# Reshaping a minibinder interface against an association-domain protein

The target was a Pseudomonadota protein containing a calcium/calmodulin-dependent protein kinase II association domain. Every structure and shift in binding reported here was predicted, and none was measured.

Target sequence: MKKQIVLAALCSLVSLPALADKALVCTPVKPAQIADLFDEWNAALQTGDAKKVADKYLQDAVLLPTVSNKPRLSDAERIDYFEHFLANKPMGTIDSRTIRLGCNEAIDTGTYTFAFKDMSSVSARYTFTYAWNGQDWKISTHHSSAMPEK

Starting design, a 94-residue minibinder: GGISEEEFLAKLERYMAKMEKFFKKNPRWKETFLDMLKRLAKAKAKGKKPKGITKKKIREFFDLMYKQMKQQGDNAVSKEEMKEFAEAIIRYFF

Co-folded model of the target and the binder:
């Protein structure tokens, strides 16, 4: 009897929408575009506005600052940190850099130096990690540690 | 024995022109640089040493400024020119 053959054909038509599942899409990015994210973060420092600096971070980003034992895990905690950091009018400069790209993720790691309004400076080791959130590249983690030698 | 006022002012004018694009893009670097010159000029007019500004700080500041220019793709001033500019300031004011 042909009735079960017709039912099997109808079942095969139902499976076609499952074959259209979304594929993972890696947003195109070049190392120079990741390097530009530091420049944007650094320019935000020059505004003196802690909120503008904190806006470069994901809502759930982790900031591990050089001179505090506390990780900054919320937008409010990062704003608080930058309100203090910005008081000295920092100007950042990259001294050494390595950029690694992943799918919708990137790492920028190396050493940087901050000059301040009194012309003093401090050097540190850094790692920024970035993630693509569907619209913008944002900082997912930021670790900064002091240079241990003179 | 360092550098005449005429030679210093000529170098200052030349390098300020070369760095115009960088300073427009980086107002905090410009502000800090001009404040340094103002403080050095004030001390010189009074026959006194500038307080809080050393030769070492000037050299380090100019080295960092050069590195930032390079990071931004600004090639208007070479490393040698930036060093010359810093040393001209040092020779005129110290």
């Amino acid at each position: 009897m042909k009735k079960q053959i017709v039912l099997a054909a109808l079942c095969s038509l139902v499976s076609l929408p499952a074959l259209a599942d979304k594929a993972l899409v890696c947003t195109p990015v070049k190392p120079a575009q990741i390097a530009d994210l530091f420049d944007e973060w650094n320019a935000a420092l020059q505004t003196g506005d802690a909120k503008k600096v904190a806006d470069k971070y994901l809502q759930d980003a982790v900031l591990l600052p050089t001179v505090s034992n506390k990780p900054r895990l919320s937008d409010a905690e990062r704003i608080d940190y930058f309100e203090h950091f910005l008081a000295n009018k920092p100007m950042g400069t990259i001294d050494s850099r390595t950029i690694r790209l992943g799918c919708n993720e990137a790492i920028d790691t190396g050493t940087y130096t901050f000059a301040f309004k009194d012309m003093s400076s401090v050097s540190a080791r850094y790692t920024f990690t970035y993630a693509w959130n569907g619209q913008d590249w944002k900082i997912s983690t930021h670790h900064s540690s002091a240079m241990p030698e003179k | 024995g360092g550098i005449s006022e005429e030679e210093f002012l000529a170098k200052l004018e030349r390098y300020m022109a070369k760095m115009e694009k960088f300073f427009k893009k980086n107002p905090r670097w410009k502000e800090t640089f001009l404040d340094m010159l103002k403080r050095l000029a004030k001390a010189k007019a009074k026959g006194k040493k500038p307080k809080g500004i050393t030769k070492k700080k000037i050299r380090e500041f100019f080295d960092l400024m050069y590195k930032q220019m390079k990071q931004q793709g600004d090639n208007a001033v070479s490393k040698e020119e930036m060093k010359e500019f810093a040393e001209a300031i040092i020779r005129y004011f110290f």

The binder met the target with its second and third helices. On helix 2, Arg28 hydrogen-bonded to target Gln46 and joined Trp29 and Thr32 around target Met91. Binder Met36, with Lys57 and Phe61 of helix 3, surrounded target Met119. Farther along, Leu64 rested on target Thr113, while Lys67 lay against target Thr93 and formed a salt bridge with target Asp95.

Each mutant was made from the best design so far, and its changes were carried forward only if predicted binding improved.

## 1. Lys57→Ala + Leu64→Lys

Lys57 had touched target Met119, and Leu64 target Thr113. Predicted binding deteriorated sharply. The mutant could not be placed reliably on the target. Trimming one contact while putting a charge into another may have cost too much nonpolar packing.

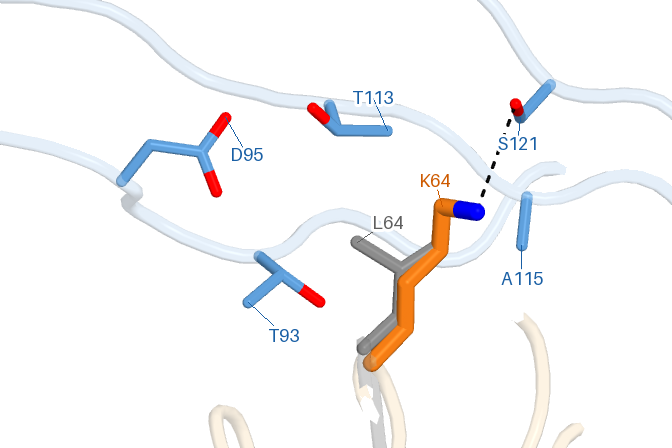
Leu64→Lys near target Thr93, Asp95 and Thr113, with the old side chain gray, the new one orange and target residues blue. Each close-up shows one of several predicted models, with close polar atoms joined by dashes; some don't hold up in repeat predictions, and the text doesn't count them.

## 2. Trp29→Tyr + Thr32→Tyr

Both original residues had lain against target Met91, with Thr32 also reaching target Lys117. Of the two designs, the starting one was the better predicted binder. Tyr29 added a hydrogen bond to target Thr93, and Tyr32 reached target Phe116 and bonded to the backbone of target Lys89. These added contacts did not explain the decline.

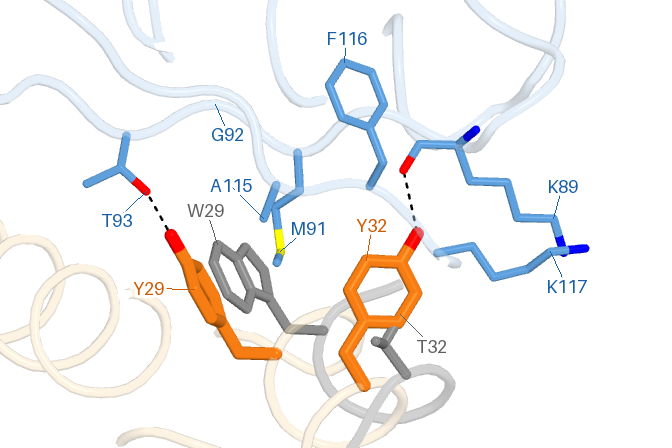
Trp29→Tyr + Thr32→Tyr beside target Lys89, Met91, Thr93 and Phe116.

## 3. Lys57→Ala + Leu64→Phe

This pair altered the helix 3 contacts with target Met119 and Thr113, respectively. It weakened modelled binding. Phe64 spread across target Thr113, Ala115 and Ser121, and binder Gln71 met target Asp39, but Ala57 only grazed target Met119. Losing lysine's long aliphatic stem may have outweighed the additions, or the ring may have fitted poorly.

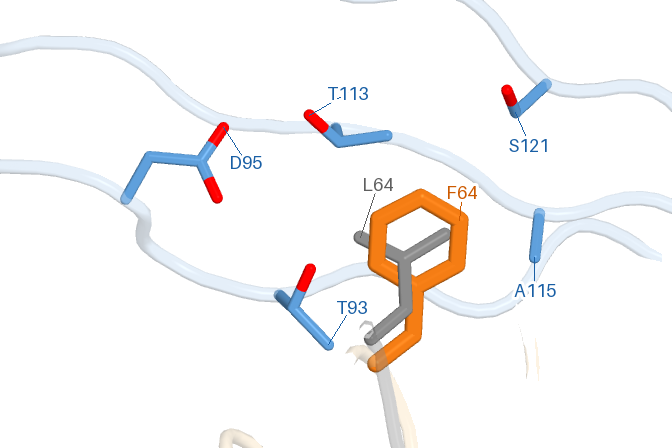
Leu64→Phe with target Thr113, Ala115 and Ser121.

## 4. Phe61→Asn + Leu64→Asn

Phe61 had covered target Met119, and Leu64 target Thr113. Computed binding declined after the changes. No dependable bound arrangement emerged. Small polar amides were probably poor substitutes for a hydrophobic helix face lying across the target's strands.

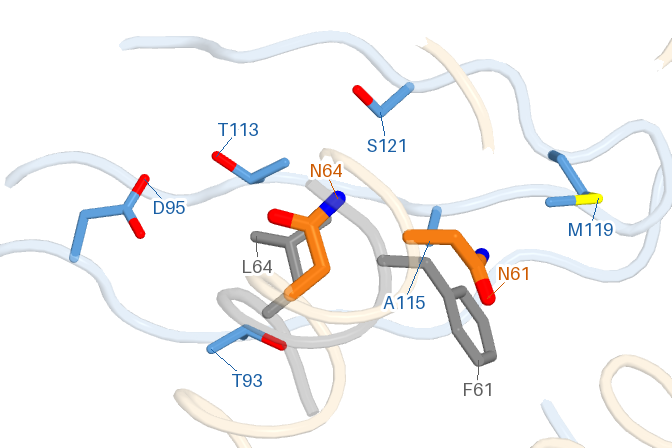
Phe61→Asn + Leu64→Asn near target Thr113, Ala115 and Met119.

## 5. Met36→Arg + Phe61→Arg

Met36 and Phe61 had both pressed against target Met119. Between this mutant and the starting design, the prediction favored the start by a wide margin. The mutant's placement was uncertain, plausibly because arginines are costly to bury around a methionine that cannot offset their charge.

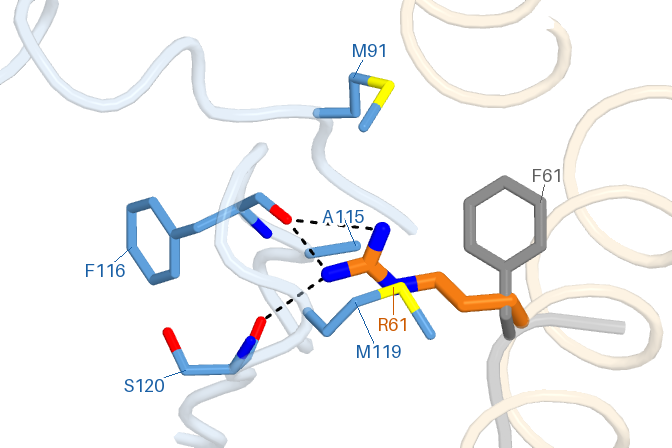
Phe61→Arg with target Met91, Ala115 and Met119.

## 6. Phe23→Trp + Phe62→Leu

Neither Phe23 in helix 1 nor Phe62 in helix 3 had touched the target consistently. The changes left predicted binding about as it was and were dropped. Both new residues stayed off the interface, although binder Trp29 gained target Ala115, and Phe61 gained target Met91 and Ala115. Any indirect repacking apparently brought no net benefit.

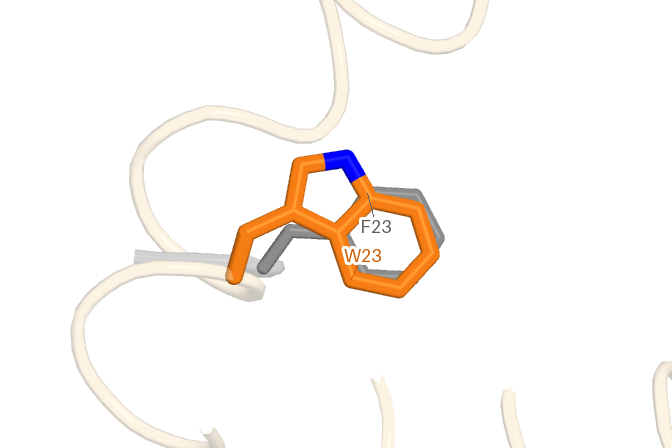
Phe23→Trp, with no target residue near enough to draw.

## 7. Glu60→Thr + Phe62→Leu

On helix 3, Glu60 had only brushed target Ser121, and Phe62 had made no lasting target contact. Predicted binding improved, making this the best design so far.

Thr60 and Leu62 remained as peripheral as their predecessors, but Phe61, between them, now reached target Ala115. The helix may have settled differently, or removing a charge at the rim may have helped. The same Ala115 contact had appeared in mutant 6 without benefit, so it was not a sufficient explanation.

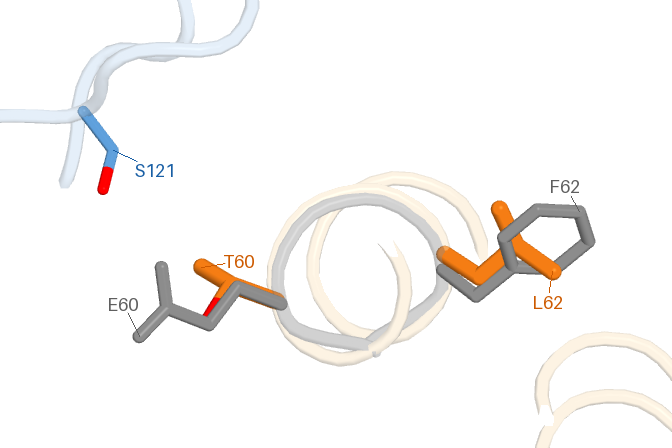
Glu60→Thr + Phe62→Leu with target Ser121.

## 8. Thr32→Phe + Ala45→Arg + Lys67→Arg

Thr32 had touched target Met91 and Lys117, Lys67 had engaged target Thr93 and Asp95, and Ala45 of helix 2 had been off the interface. The best design so far was the better predicted binder of the two.

Arg67 preserved lysine's contacts, and Arg45 found no stable partner. Phe32 added target Lys89 and Phe116, while binder Phe61 lost target Ala115. Taken with mutant 2, this suggested that a ring at position 32 might disturb neighboring packing.

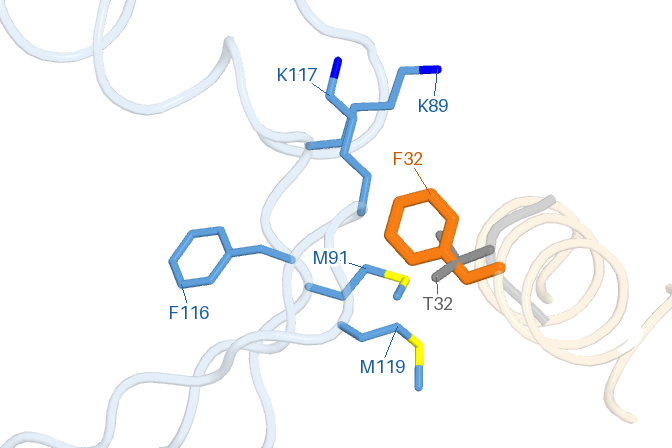
Thr32→Phe among target Lys89, Met91, Phe116 and Lys117.

## 9. Lys57→Trp + Phe61→Tyr

Both original residues had rested on target Met119, and Phe61 also on target Ala115. The changes greatly weakened computed binding. No trustworthy complex resulted. A bulky indole may have crowded the methionine, or the tyrosine hydroxyl may have been buried without a partner.

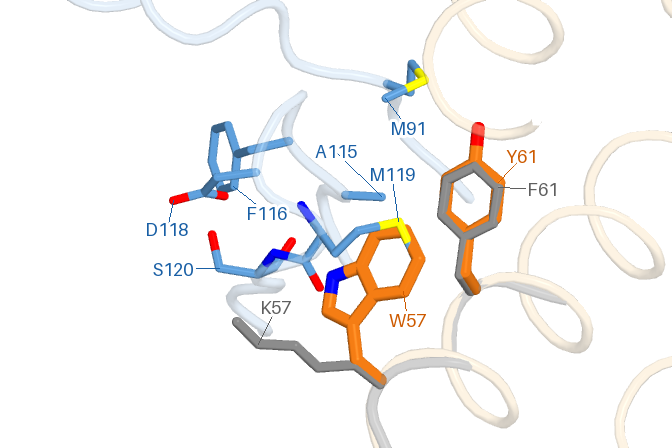
Lys57→Trp + Phe61→Tyr, laid onto the earlier design's pose, near target Met91, Ala115 and Met119.

## 10. Asn26→Leu + Lys57→Tyr

Asn26, in the loop before helix 2, had hydrogen-bonded to target Gln46, and Lys57 had flanked target Met119. Predicted binding fell steeply, and the binder's position was unresolved. Leucine's side chain cannot make that hydrogen bond, and a rigid ring may have fitted position 57 less well than flexible lysine.

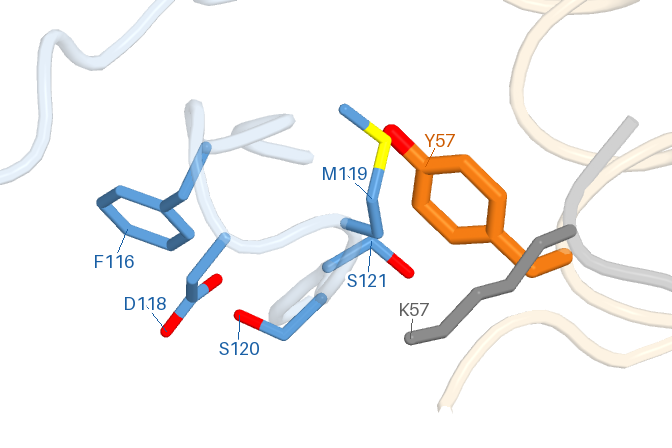
Lys57→Tyr beside target Asp118, Met119 and Ser120.

## 11. Arg28→Trp + Pro50→Ala + Leu64→Ser

Arg28 had bonded to the target backbone at Leu45 and Gln46 and lain against target Gln46, Lys89 and Met91. Leu64 had contacted target Thr93 and Thr113, while Pro50 sat in a loop off the interface. Together the changes strengthened predicted binding, and all were carried forward.

Trp28 nestled among target Leu45, Gln46, Gly48, Leu86, Lys89, Pro90 and Met91, with its backbone bonded to Gln46. Binder Trp29 gained target Ala115, and Glu31 gained target Lys89. Ser64 scarcely reached target Thr93. The broad indole may have compensated for thinner packing at position 64, though no change was tested alone.

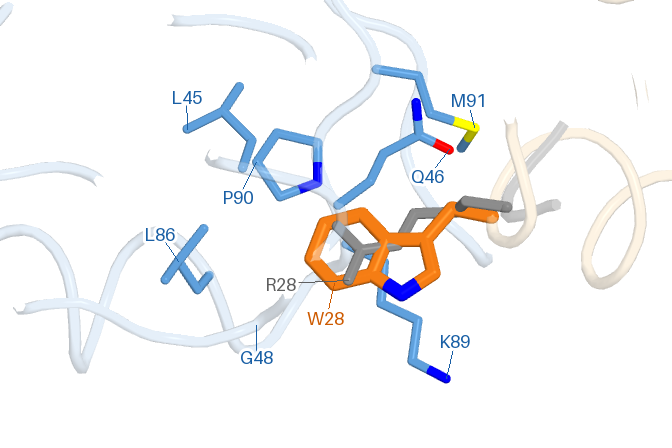
Arg28→Trp among target Leu45, Gln46, Leu86, Pro90 and Met91.

## 12. Asn26→Arg + Trp29→Asp

Asn26 had bonded to target Gln46, and Trp29 had covered target Met91 and Ala115. Of the two designs, mutant 11 was by far the better predicted binder. The new one had no convincing docked position. A carboxylate probably suited that nonpolar patch poorly, and arginine may have been too long to replace asparagine.

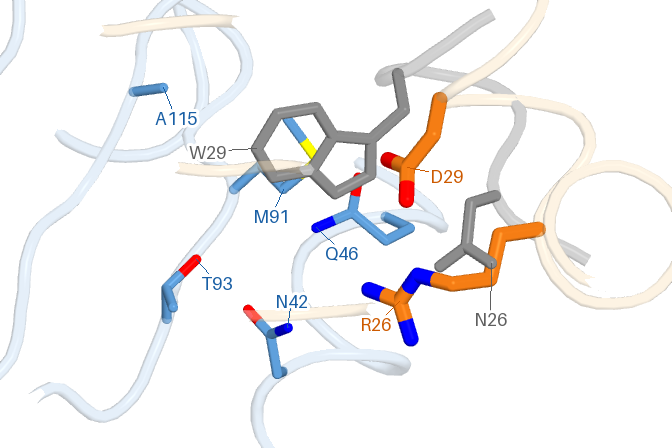
Asn26→Arg + Trp29→Asp near target Gln46, Met91 and Ala115.

## 13. Thr32→Ser + Met36→Ile + Ser64→Asp

Thr32 had met target Met91 and Lys117, Met36 had met target Met119, and Ser64 had skimmed target Thr93. The changes severely weakened modelled binding, leaving no reliable structure to inspect. Possible causes included the lost threonine methyl, isoleucine's shorter reach and a partly buried charge at position 64.

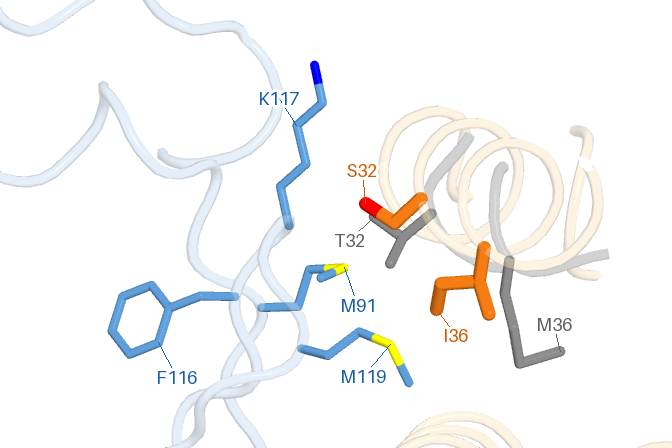
Thr32→Ser + Met36→Ile with target Met91, Lys117 and Met119.

## 14. Trp28→Asn + Ser64→Leu

Trp28 had spanned the target surface between Leu45 and Met91, whereas Ser64 had hardly touched target Thr93. Predicted binding improved, and this became the best design so far.

Asn28 retained target Gln46, Lys89 and Met91 and hydrogen-bonded to the backbone of target Pro90. Leu64 regained target Thr113, and binder Asn26 settled against target Gln46, although Trp29 lost target Ala115. Restored packing, the new hydrogen bond or both could have accounted for the gain. A large side chain at position 28 was evidently not required.

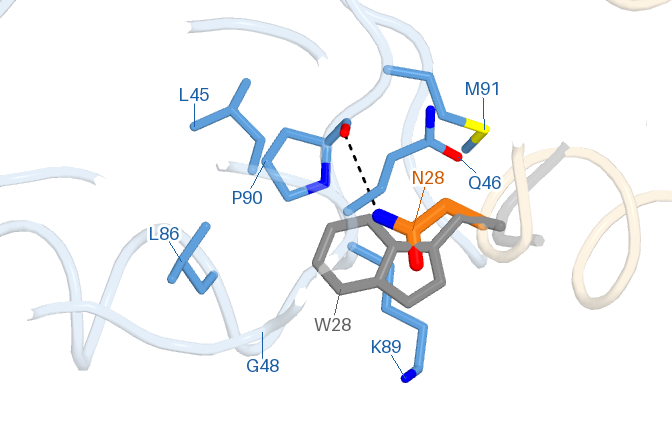
Trp28→Asn beside target Gln46, Lys89, Pro90 and Met91.

## 15. Glu31→Gln + Gln71→Lys

Glu31 of helix 2 had formed a salt bridge with target Lys89, and Gln71 of helix 3 had leaned on target Ile94. The prediction strongly favored mutant 14 over this one.

Gln31 still touched target Lys89 but lacked the charge pairing, and Lys71 sat near the positively charged target Arg97. Both electrostatic effects probably hurt. Binder Lys57 gained a bond to the backbone of target Asp118, but Asn26 lost its packing against target Gln46, and Gln68 its bond to target Gly92.

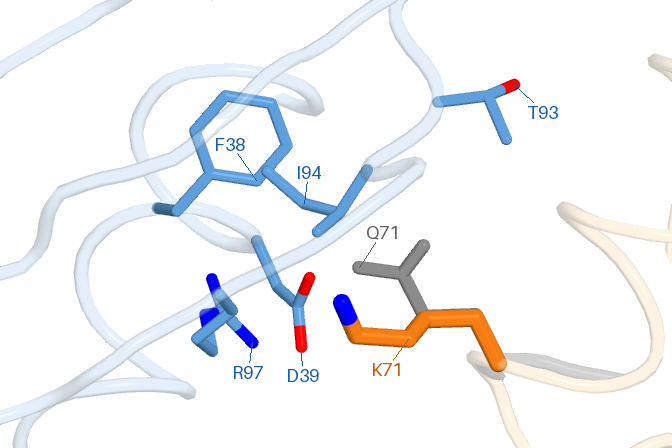
Gln71→Lys near target Asp39, Ile94 and Arg97.

## 16. Lys25→Arg + Glu31→Lys

Lys25 of helix 1 had grazed target Gln46, and Glu31 had paired with target Lys89. The changes weakened predicted binding. Arg25 stayed marginal, Lys31 held no lasting target contact, and binder Ile53 lost target Met119. Replacing a salt bridge with like charges seemed the likeliest cause.

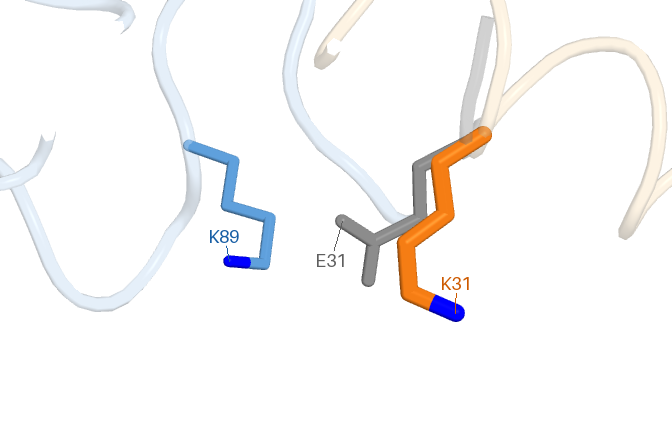
Glu31→Lys with target Lys89.

## 17. Glu31→Ala + Leu64→Val

Glu31 had been the partner of target Lys89, and Leu64 of target Thr113. Computed binding deteriorated greatly.

Ala31 lost touch with the target, and Val64 contacted target Thr93 instead of Thr113. Binder Gln68 traded its hydrogen bond with target Gly92 for one with target Asn42, and Trp29 gained target Ala115. The missing salt bridge and shorter side chain at position 64 may both have contributed.

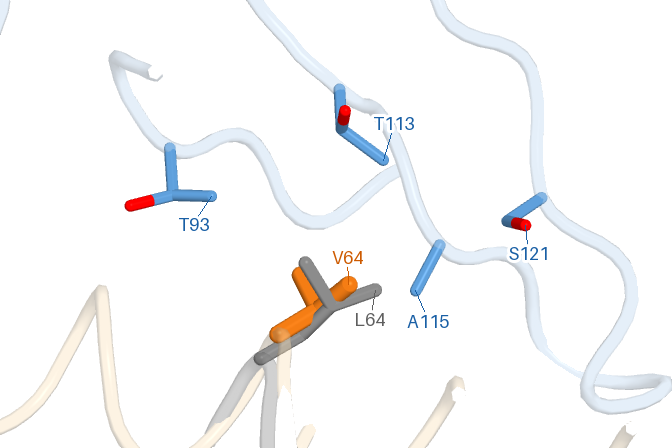
Leu64→Val near target Thr93 and Thr113.

## The best design overall

Mutant 14 was the overall best, with far better predicted binding than the start. Its net changes were Arg28→Asn + Pro50→Ala + Glu60→Thr + Phe62→Leu, and its interface was modelled with confidence.

Final sequence: GGISEEEFLAKLERYMAKMEKFFKKNPNWKETFLDMLKRLAKAKAKGKKAKGITKKKIRTFLDLMYKQMKQQGDNAVSKEEMKEFAEAIIRYFF

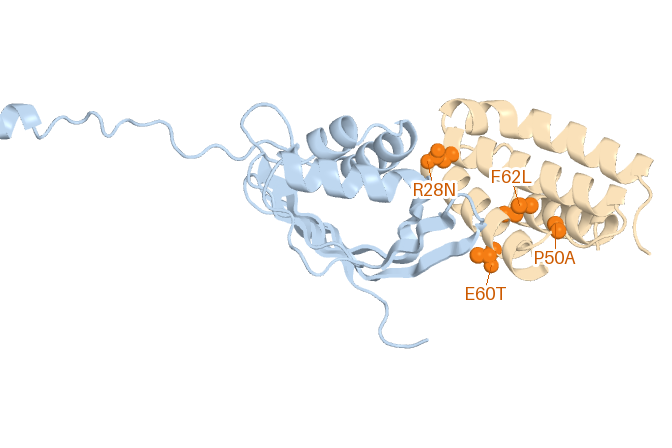
The whole final complex, with the target pale blue, the binder pale orange and side chains that differ from the start as orange spheres.

## What this target wants from a binder

Because changes always came in groups, preferences at single positions remained inferences. The predictions favored nonpolar cover for the target's strands: binder Trp29 and a compact Thr32 on target Met91, and binder Met36, Ile53 and the stem of Lys57 around target Met119. Binder Phe61 bridged both methionines and target Ala115. Leucine at binder position 64 suited target Thr113, although serine was tolerated alongside Trp28.

At the rim, the predictions favored matched polar groups: binder Asn26 for target Gln46, Asn28 and Gln68 for the target backbone at Pro90 and Gly92, and an acidic residue at position 31 for target Lys89. Binder position 28 was adaptable, also accepting tryptophan.

The predictions disfavored mutants with polar or charged replacements for binder Trp29 or Phe61, rings at 32, alanine or rings at 57, or a charge at 64. They also disfavored losing the acid at 31 or placing lysine at 71, near target Arg97. Extra contacts alone did not ensure better predicted binding.